# Side-chain changes in a minibinder against a YCII-related protein

The target is a bacterial YCII-related domain-containing protein.

Target sequence: METTHVLYLATPPRPSFYMDATPEEYAVIEQHFAFLDGLRQQGKLVLAGPALDGAFGVAILKITDLDEARTIVATDPAVVTGLFTPSLHPLSLGPVTP

Starting binder sequence: SQAELVEELRRRIRRELGRSFLEIFEDFMEEHGEAFTPLERFLLFTEMWVFHSDVLRANGLKTAADLEEEARRAARRRR

Predicted structure:
Amino acid sequence: METTHVLYLATPPRPSFYMDATPEEYAVIEQHFAFLDGLRQQGKLVLAGPALDGAFGVAILKITDLDEARTIVATDPAVVTGLFTPSLHPLSLGPVTP
Amino acid sequence: SQAELVEELRRRIRRELGRSFLEIFEDFMEEHGEAFTPLERFLLFTEMWVFHSDVLRANGLKTAADLEEEARRAARRRR
């Protein structure tokens, strides 16, 4: 089974983060959004969004090489600053039903 | 209603292309933030950030992603 995508889970610094992020943390979040938008423009981002229970943010990357994904995610400003803790998981995704 | 306020935010974003997203959003939250829970404010921030970027592209303007890429290229030249 070949890797078709990589799951990028971004764990925030605390479970309440989405409700109580500080202005400084919001500035890093904007940089993180710009990073993701750049991937979207390159055709490398399928979807992204926060888990509403605060457990993590999700990004599904259209990248088949896990080492490439690791290199890219290491440049995410949220990872560089330590705001989010990254976890990468190779996926084998197929078409979903109608 | 929240829905009407969200539409007003979209209109401001389309109208005020010379302002940064953060300026628009902070002004909007100063005026109307009490209509939203803290989680709702975060989710709206996320949704409207993407909308703002899309509006900029539709108008041929540089997005935050474009500007960040330019900054990364400049930093790499210094290595």

Structures and outcomes here are computed, not measured, and reflect how a prediction model rates each variant's interface.

## W to F at position 49

What happens when W becomes F at position 49, in the binder's third helix?

Prediction: The variant is predicted to bind more tightly than the start and becomes the incumbent, the design that further changes build on. The smaller ring keeps target E30, F33 and A34 but leaves D37. Binder F45 gains target I29, while binder A65 loses target A34. Less bulk may let the helix settle better.

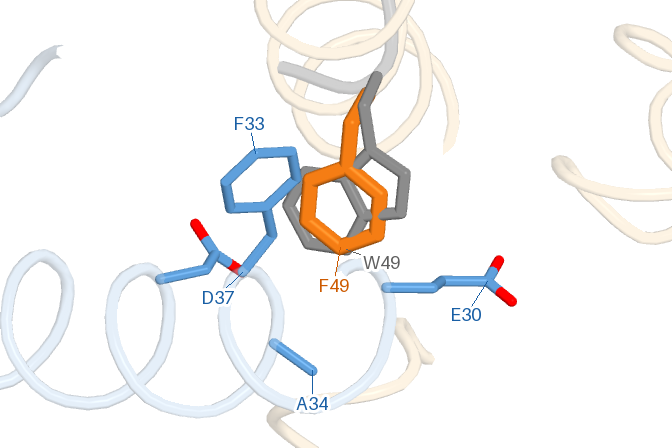
W to F at position 49, with the old side chain gray, the new one orange, and target E30, F33, A34 and D37 blue. Only one of the repeated predictions is pictured each time, with dashes for its possible hydrogen bonds; the text follows the consensus of the predictions, so the two can differ.

## F to D at position 45

How does F to D at position 45, on the same helix, fare?

Prediction: It scores far below the incumbent. Phenylalanine lies against target Y26, I29, E30 and F33. Aspartate hydrogen-bonds to Y26 but loses that packing and brings negative charge near E30. New hydrogen bonds elsewhere apparently cannot compensate.

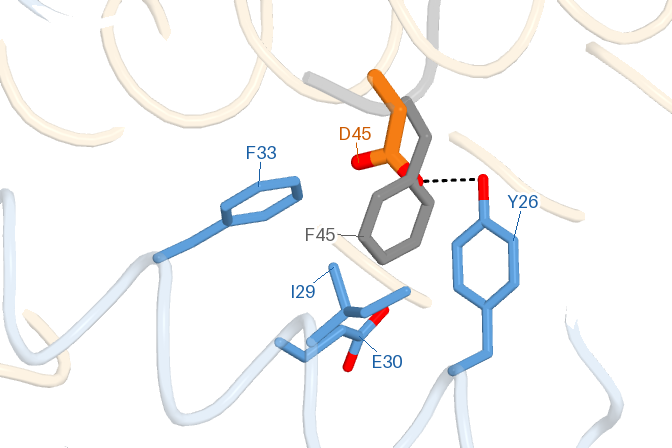
F to D at position 45, with target Y26, I29, E30 and F33.

## F to K at position 45

What about F to K at binder position 45?

Prediction: This variant is expected to bind far more weakly. The model cannot place it reliably, so its contacts are unknown. A flexible, charged chain is probably a poor substitute for a ring between target Y26 and F33.

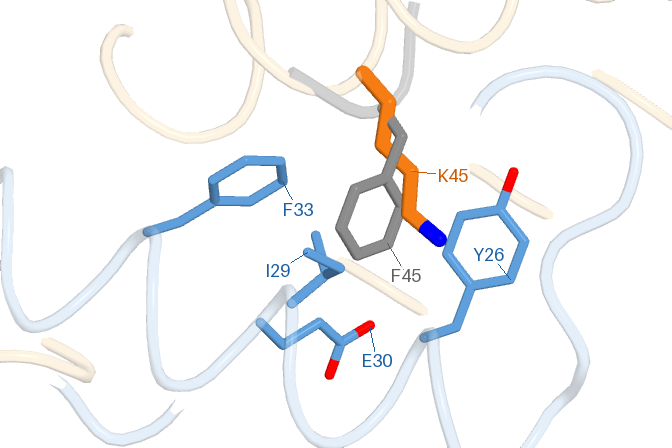
F to K at position 45, beside target Y26, I29, E30 and F33.

## F to L at position 45

How does F to L at binder position 45 compare with the incumbent?

Prediction: It comes out behind. Leucine retains target Y26 and F33 but loses I29 and E30, although binder L22 now rests against E30. The milder penalty than with either charged residue suggests that nonpolar character matters, with the ring adding useful reach.

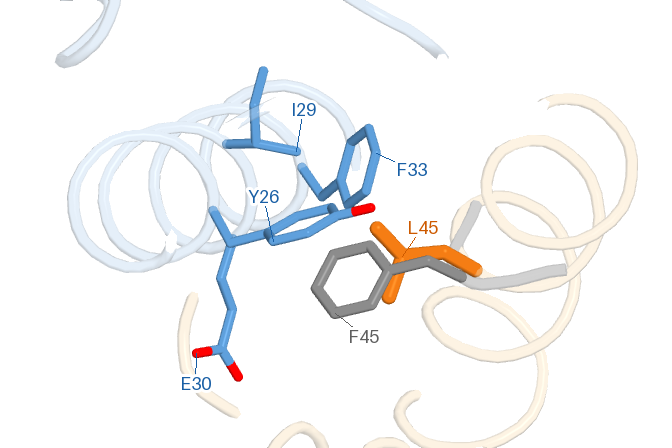
F to L at position 45, with target Y26, I29, E30 and F33.

## L to D at position 43

What follows from L to D at position 43, in the binder's third helix?

Prediction: The change is expected to hurt greatly. Leucine meets L52 in a target loop, whereas the variant has no dependable placement. Burying a charge against that nonpolar side chain would likely be costly.

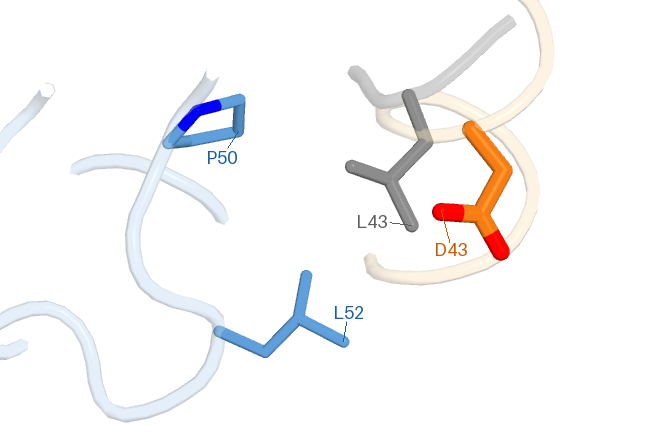
L to D at position 43, overlaid on the earlier pose, with target P50 and L52.

## F to L at position 42

What does F to L do at neighboring binder position 42?

Prediction: The variant falls far behind. Phenylalanine spans target Y18, Y26, I29 and P50; with leucine, the arrangement of the complex is uncertain. This patch seems to need the ring's size or shape as well as its hydrophobicity.

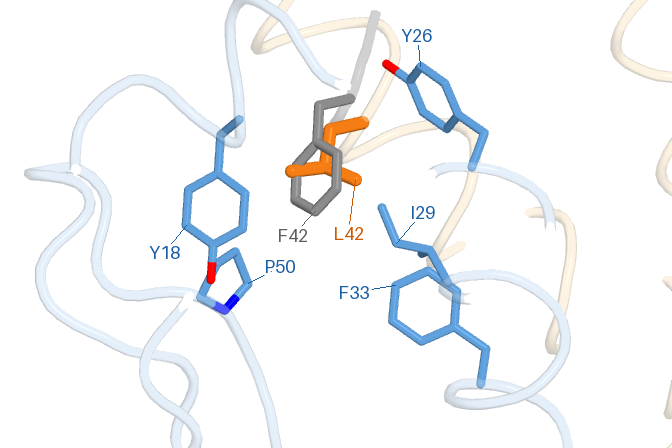
F to L at position 42, among target Y18, Y26, I29, F33 and P50.

## L to Y at position 22

How does L to Y fare at position 22, in the binder's second helix?

Prediction: It comes out ahead and is carried forward. Both residues only graze target E30. Elsewhere, binder R57 gains a hydrogen bond to target Q41, and binder F45 loses target I29. The benefit may be indirect, since the local contacts do not explain it.

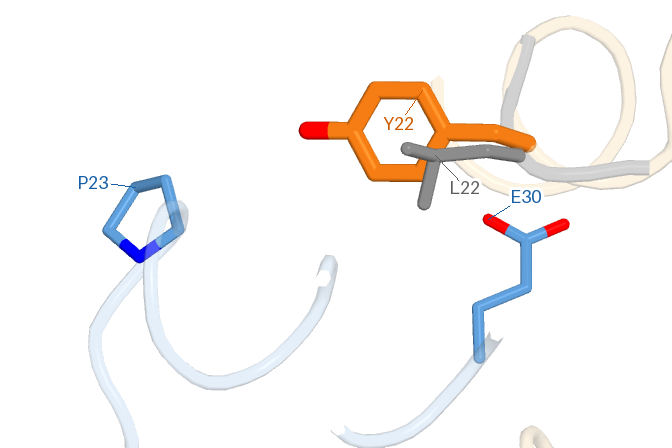
L to Y at position 22, with target P23 and E30.

## F to W at position 25

What is the effect of F to W at position 25, on that same helix?

Prediction: Binding is predicted to be much weaker. Neither ring makes lasting contact with the target, so the interface offers no explanation. The larger ring might disturb the binder's own packing.

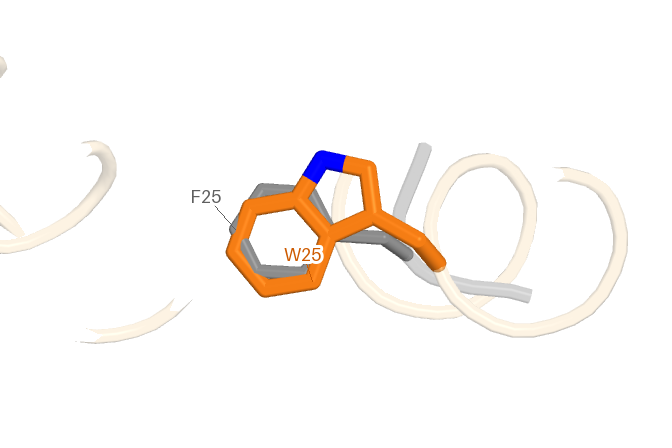
F to W at position 25, with no target residue near enough to draw.

## D to T at position 54

What happens with D to T at position 54, in the binder's third helix?

Prediction: The variant scores far below the incumbent. Aspartate forms a salt bridge with target R40, while neutral threonine finds no steady partner. Binder R57 also loses its hydrogen bond to target Q41. The charge pair appears to secure this end of the helix.

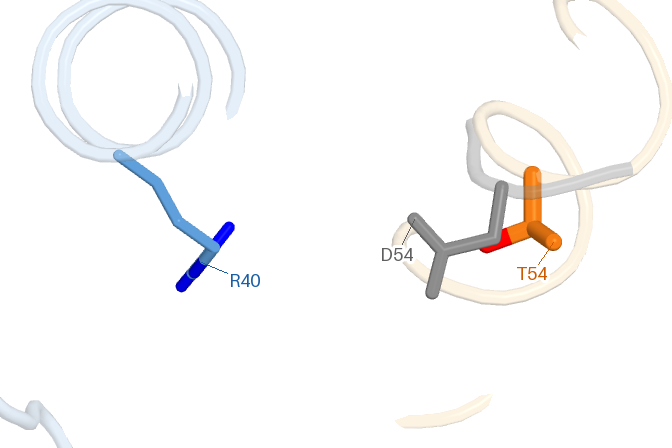
D to T at position 54, with target R40.

## R to E at position 41

Does R to E at position 41, earlier in that helix, help or hurt?

Prediction: It is expected to hurt. Either side chain merely brushes target Y26, and the hydrogen bond from binder R57 to target Q41 disappears. The contacts at position 41 leave the cause unclear.

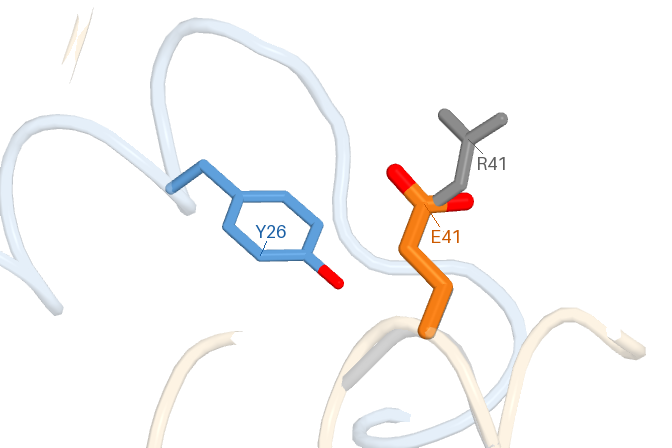
R to E at position 41, with target Y26.

## R to K at position 57

How does R to K fare at position 57, in the binder's third helix?

Prediction: It comes out far behind. Arginine, though near the positive target R40, forms a salt bridge with target D37 and both touches and hydrogen-bonds to Q41. Lysine keeps only the packing against Q41, while binder S53 bonds to target D37. Positive charge alone seems insufficient.

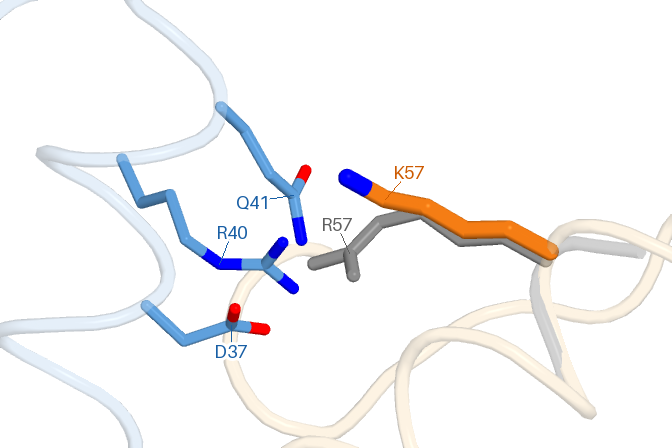
R to K at position 57, with target D37, R40 and Q41.

## D to F at position 54

What does D to F do at binder position 54?

Prediction: The variant is predicted to bind far more weakly, and no trustworthy pose emerges. Like threonine, phenylalanine cannot form the salt bridge with target R40, a plausible shared cause.

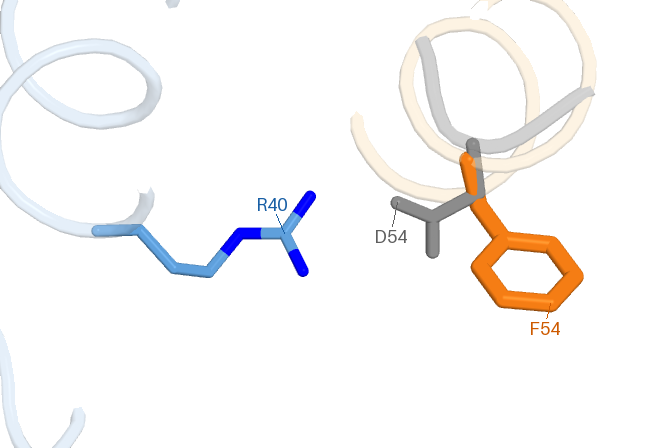
D to F at position 54, overlaid on the earlier pose, with target R40.

## L to F at position 39

What follows from L to F at position 39, early in the binder's third helix?

Prediction: It scores far below the incumbent. Leucine skims target Y18 and M19, whereas phenylalanine presses against Y18 and L52. Binder F45 regains target I29, but binder R57 loses its hydrogen bond to target Q41. These shifts do not readily explain so large a drop, and added packing is no guarantee of improvement.

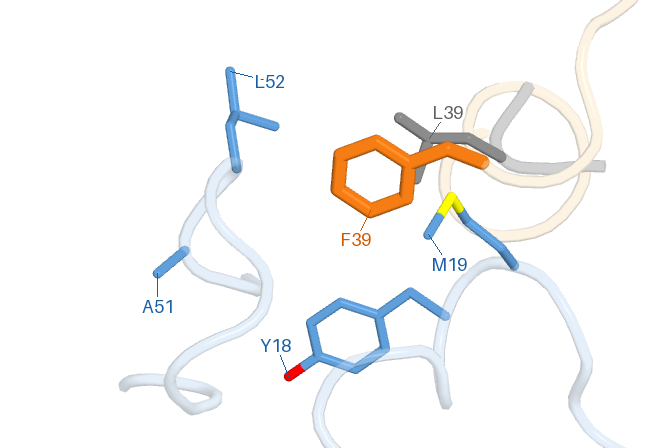
L to F at position 39, with target Y18, M19, A51 and L52.

## A to N at position 65

How does A to N fare at position 65, in the binder's fourth helix?

Prediction: The change is expected to hurt badly. Alanine sits against target D37; asparagine meets target A34 instead, and binder R57's hydrogen bond to target Q41 is lost. The larger side chain may nudge the binder out of position.

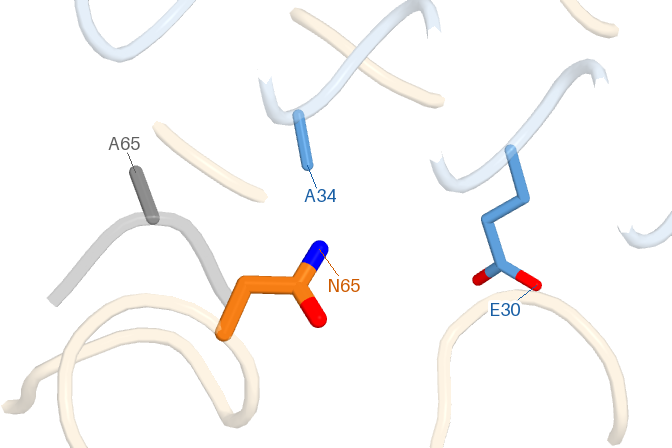
A to N at position 65, with the old binder overlaid on the new pose beside target E30 and A34.

## E to Q at position 68

What about E to Q at position 68, a turn further along?

Prediction: The variant is predicted to bind more tightly and becomes the incumbent. Glutamate hardly reaches target Q31, A34 and F35. Glutamine hydrogen-bonds to the backbone of Q31 and F35 and to the Q31 side chain, and rests on A34. Its amide can donate hydrogen bonds, unlike a carboxylate, which probably accounts for the gain.

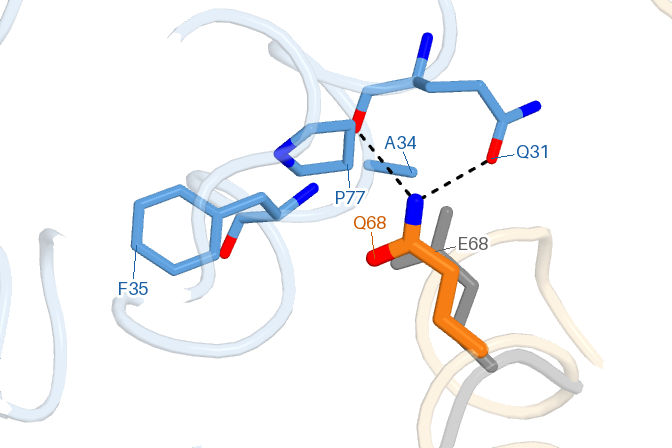
E to Q at position 68, with target Q31, A34, F35 and P77.

## R to D at position 57

What is the effect of R to D at binder position 57?

Prediction: It comes out behind. Aspartate gives up arginine's links to target D37 and Q41, while binder S53 hydrogen-bonds to D37. The contacts do not explain why reversing the charge costs less than lysine does, though the two face different incumbents.

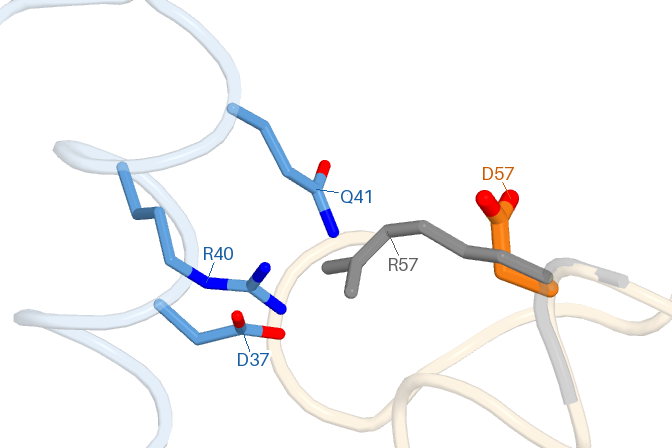
R to D at position 57, with target D37, R40 and Q41.

## V to W at position 50

What happens with V to W at position 50, in the binder's third helix?

Prediction: It scores about level with the incumbent, so valine stays. Valine scarcely contacts target R40, while tryptophan lies across L36, D37 and R40. Any gain from packing may be offset by covering charged groups that prefer water.

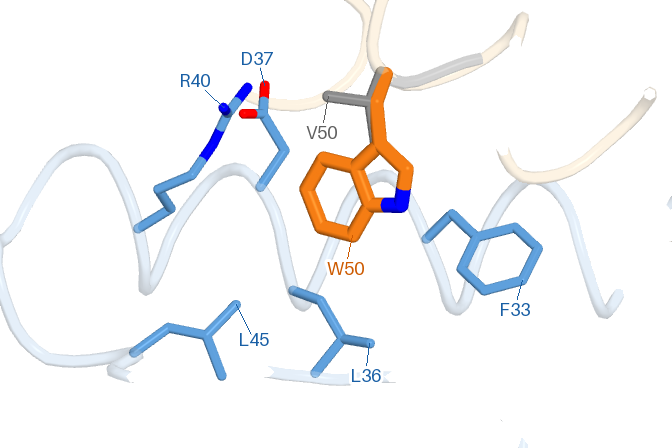
V to W at position 50, with target F33, L36, D37, R40 and L45.

## D to P at position 54

How does D to P fare at binder position 54?

Prediction: It falls far behind, and the model is unsure where the binder sits. As with the other replacements here, the charge that pairs with target R40 is gone. Proline may also distort the helix.

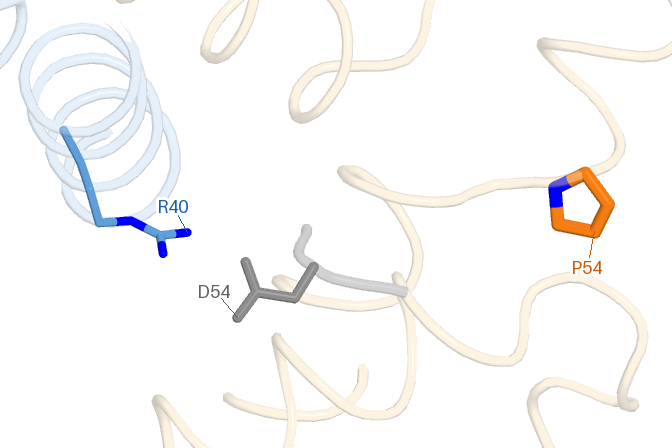
D to P at position 54, overlaid on the earlier pose, with target R40.

## R to Q at position 57

What does R to Q do at binder position 57?

Prediction: The variant is expected to bind more weakly. Glutamine preserves the packing and hydrogen bond with target Q41 but loses the salt bridge to D37. Binder S53 bonds to target D37, and binder L43 gains target P50. Every replacement tried for R57 lacks that bridge, which suggests it matters.

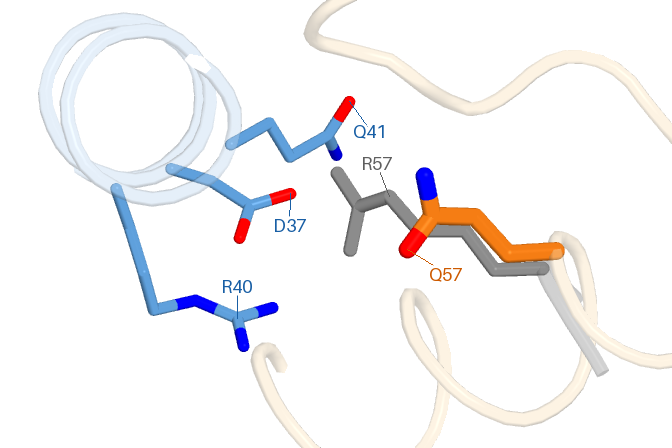
R to Q at position 57, with target D37, R40 and Q41.

## What this target wants from a binder

The best design overall carries W to F at position 49, L to Y at position 22 and E to Q at position 68. It is predicted to bind far more tightly than the start, with a confidently modelled interface.

Final binder sequence: SQAELVEELRRRIRRELGRSFYEIFEDFMEEHGEAFTPLERFLLFTEMFVFHSDVLRANGLKTAADLQEEARRAARRRR

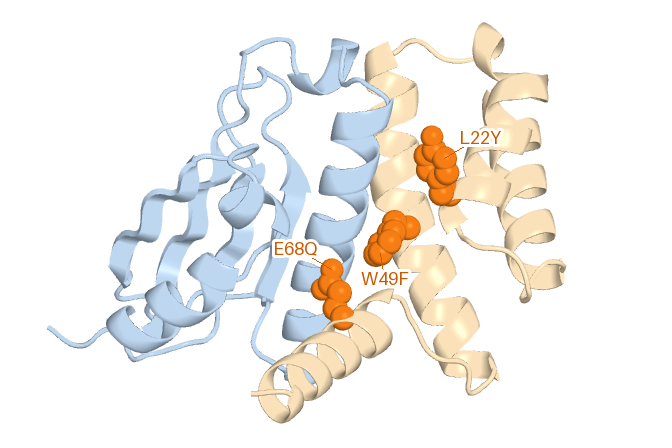
The final complex, with the target pale blue, the binder pale orange and the changed side chains as orange spheres.

The predictions favor a largely nonpolar face on the binder's third helix. Aromatic F42 and F45 together cover target Y18, Y26, I29, F33 and P50, while hydrophobic L43 meets target L52. At position 49, phenylalanine is preferred to tryptophan. Binder P38 and T46 touch target M19 and F33 respectively, but no alternatives are tested.

Beyond that face, they favor specific polar partners: acidic D54 for target R40, arginine at 57 for target D37 and Q41, and an amide at 68 for target Q31 and the F35 backbone. Small alanine suits position 65, and tyrosine is preferred to leucine at 22.

The predictions argue against charges at binder positions 43 and 45, leucine in place of the rings at 42 and 45, charge reversal at 41, and breaking either salt bridge. Extra bulk is expected to hurt at 25, 39 and 65, and to bring no clear benefit at 50.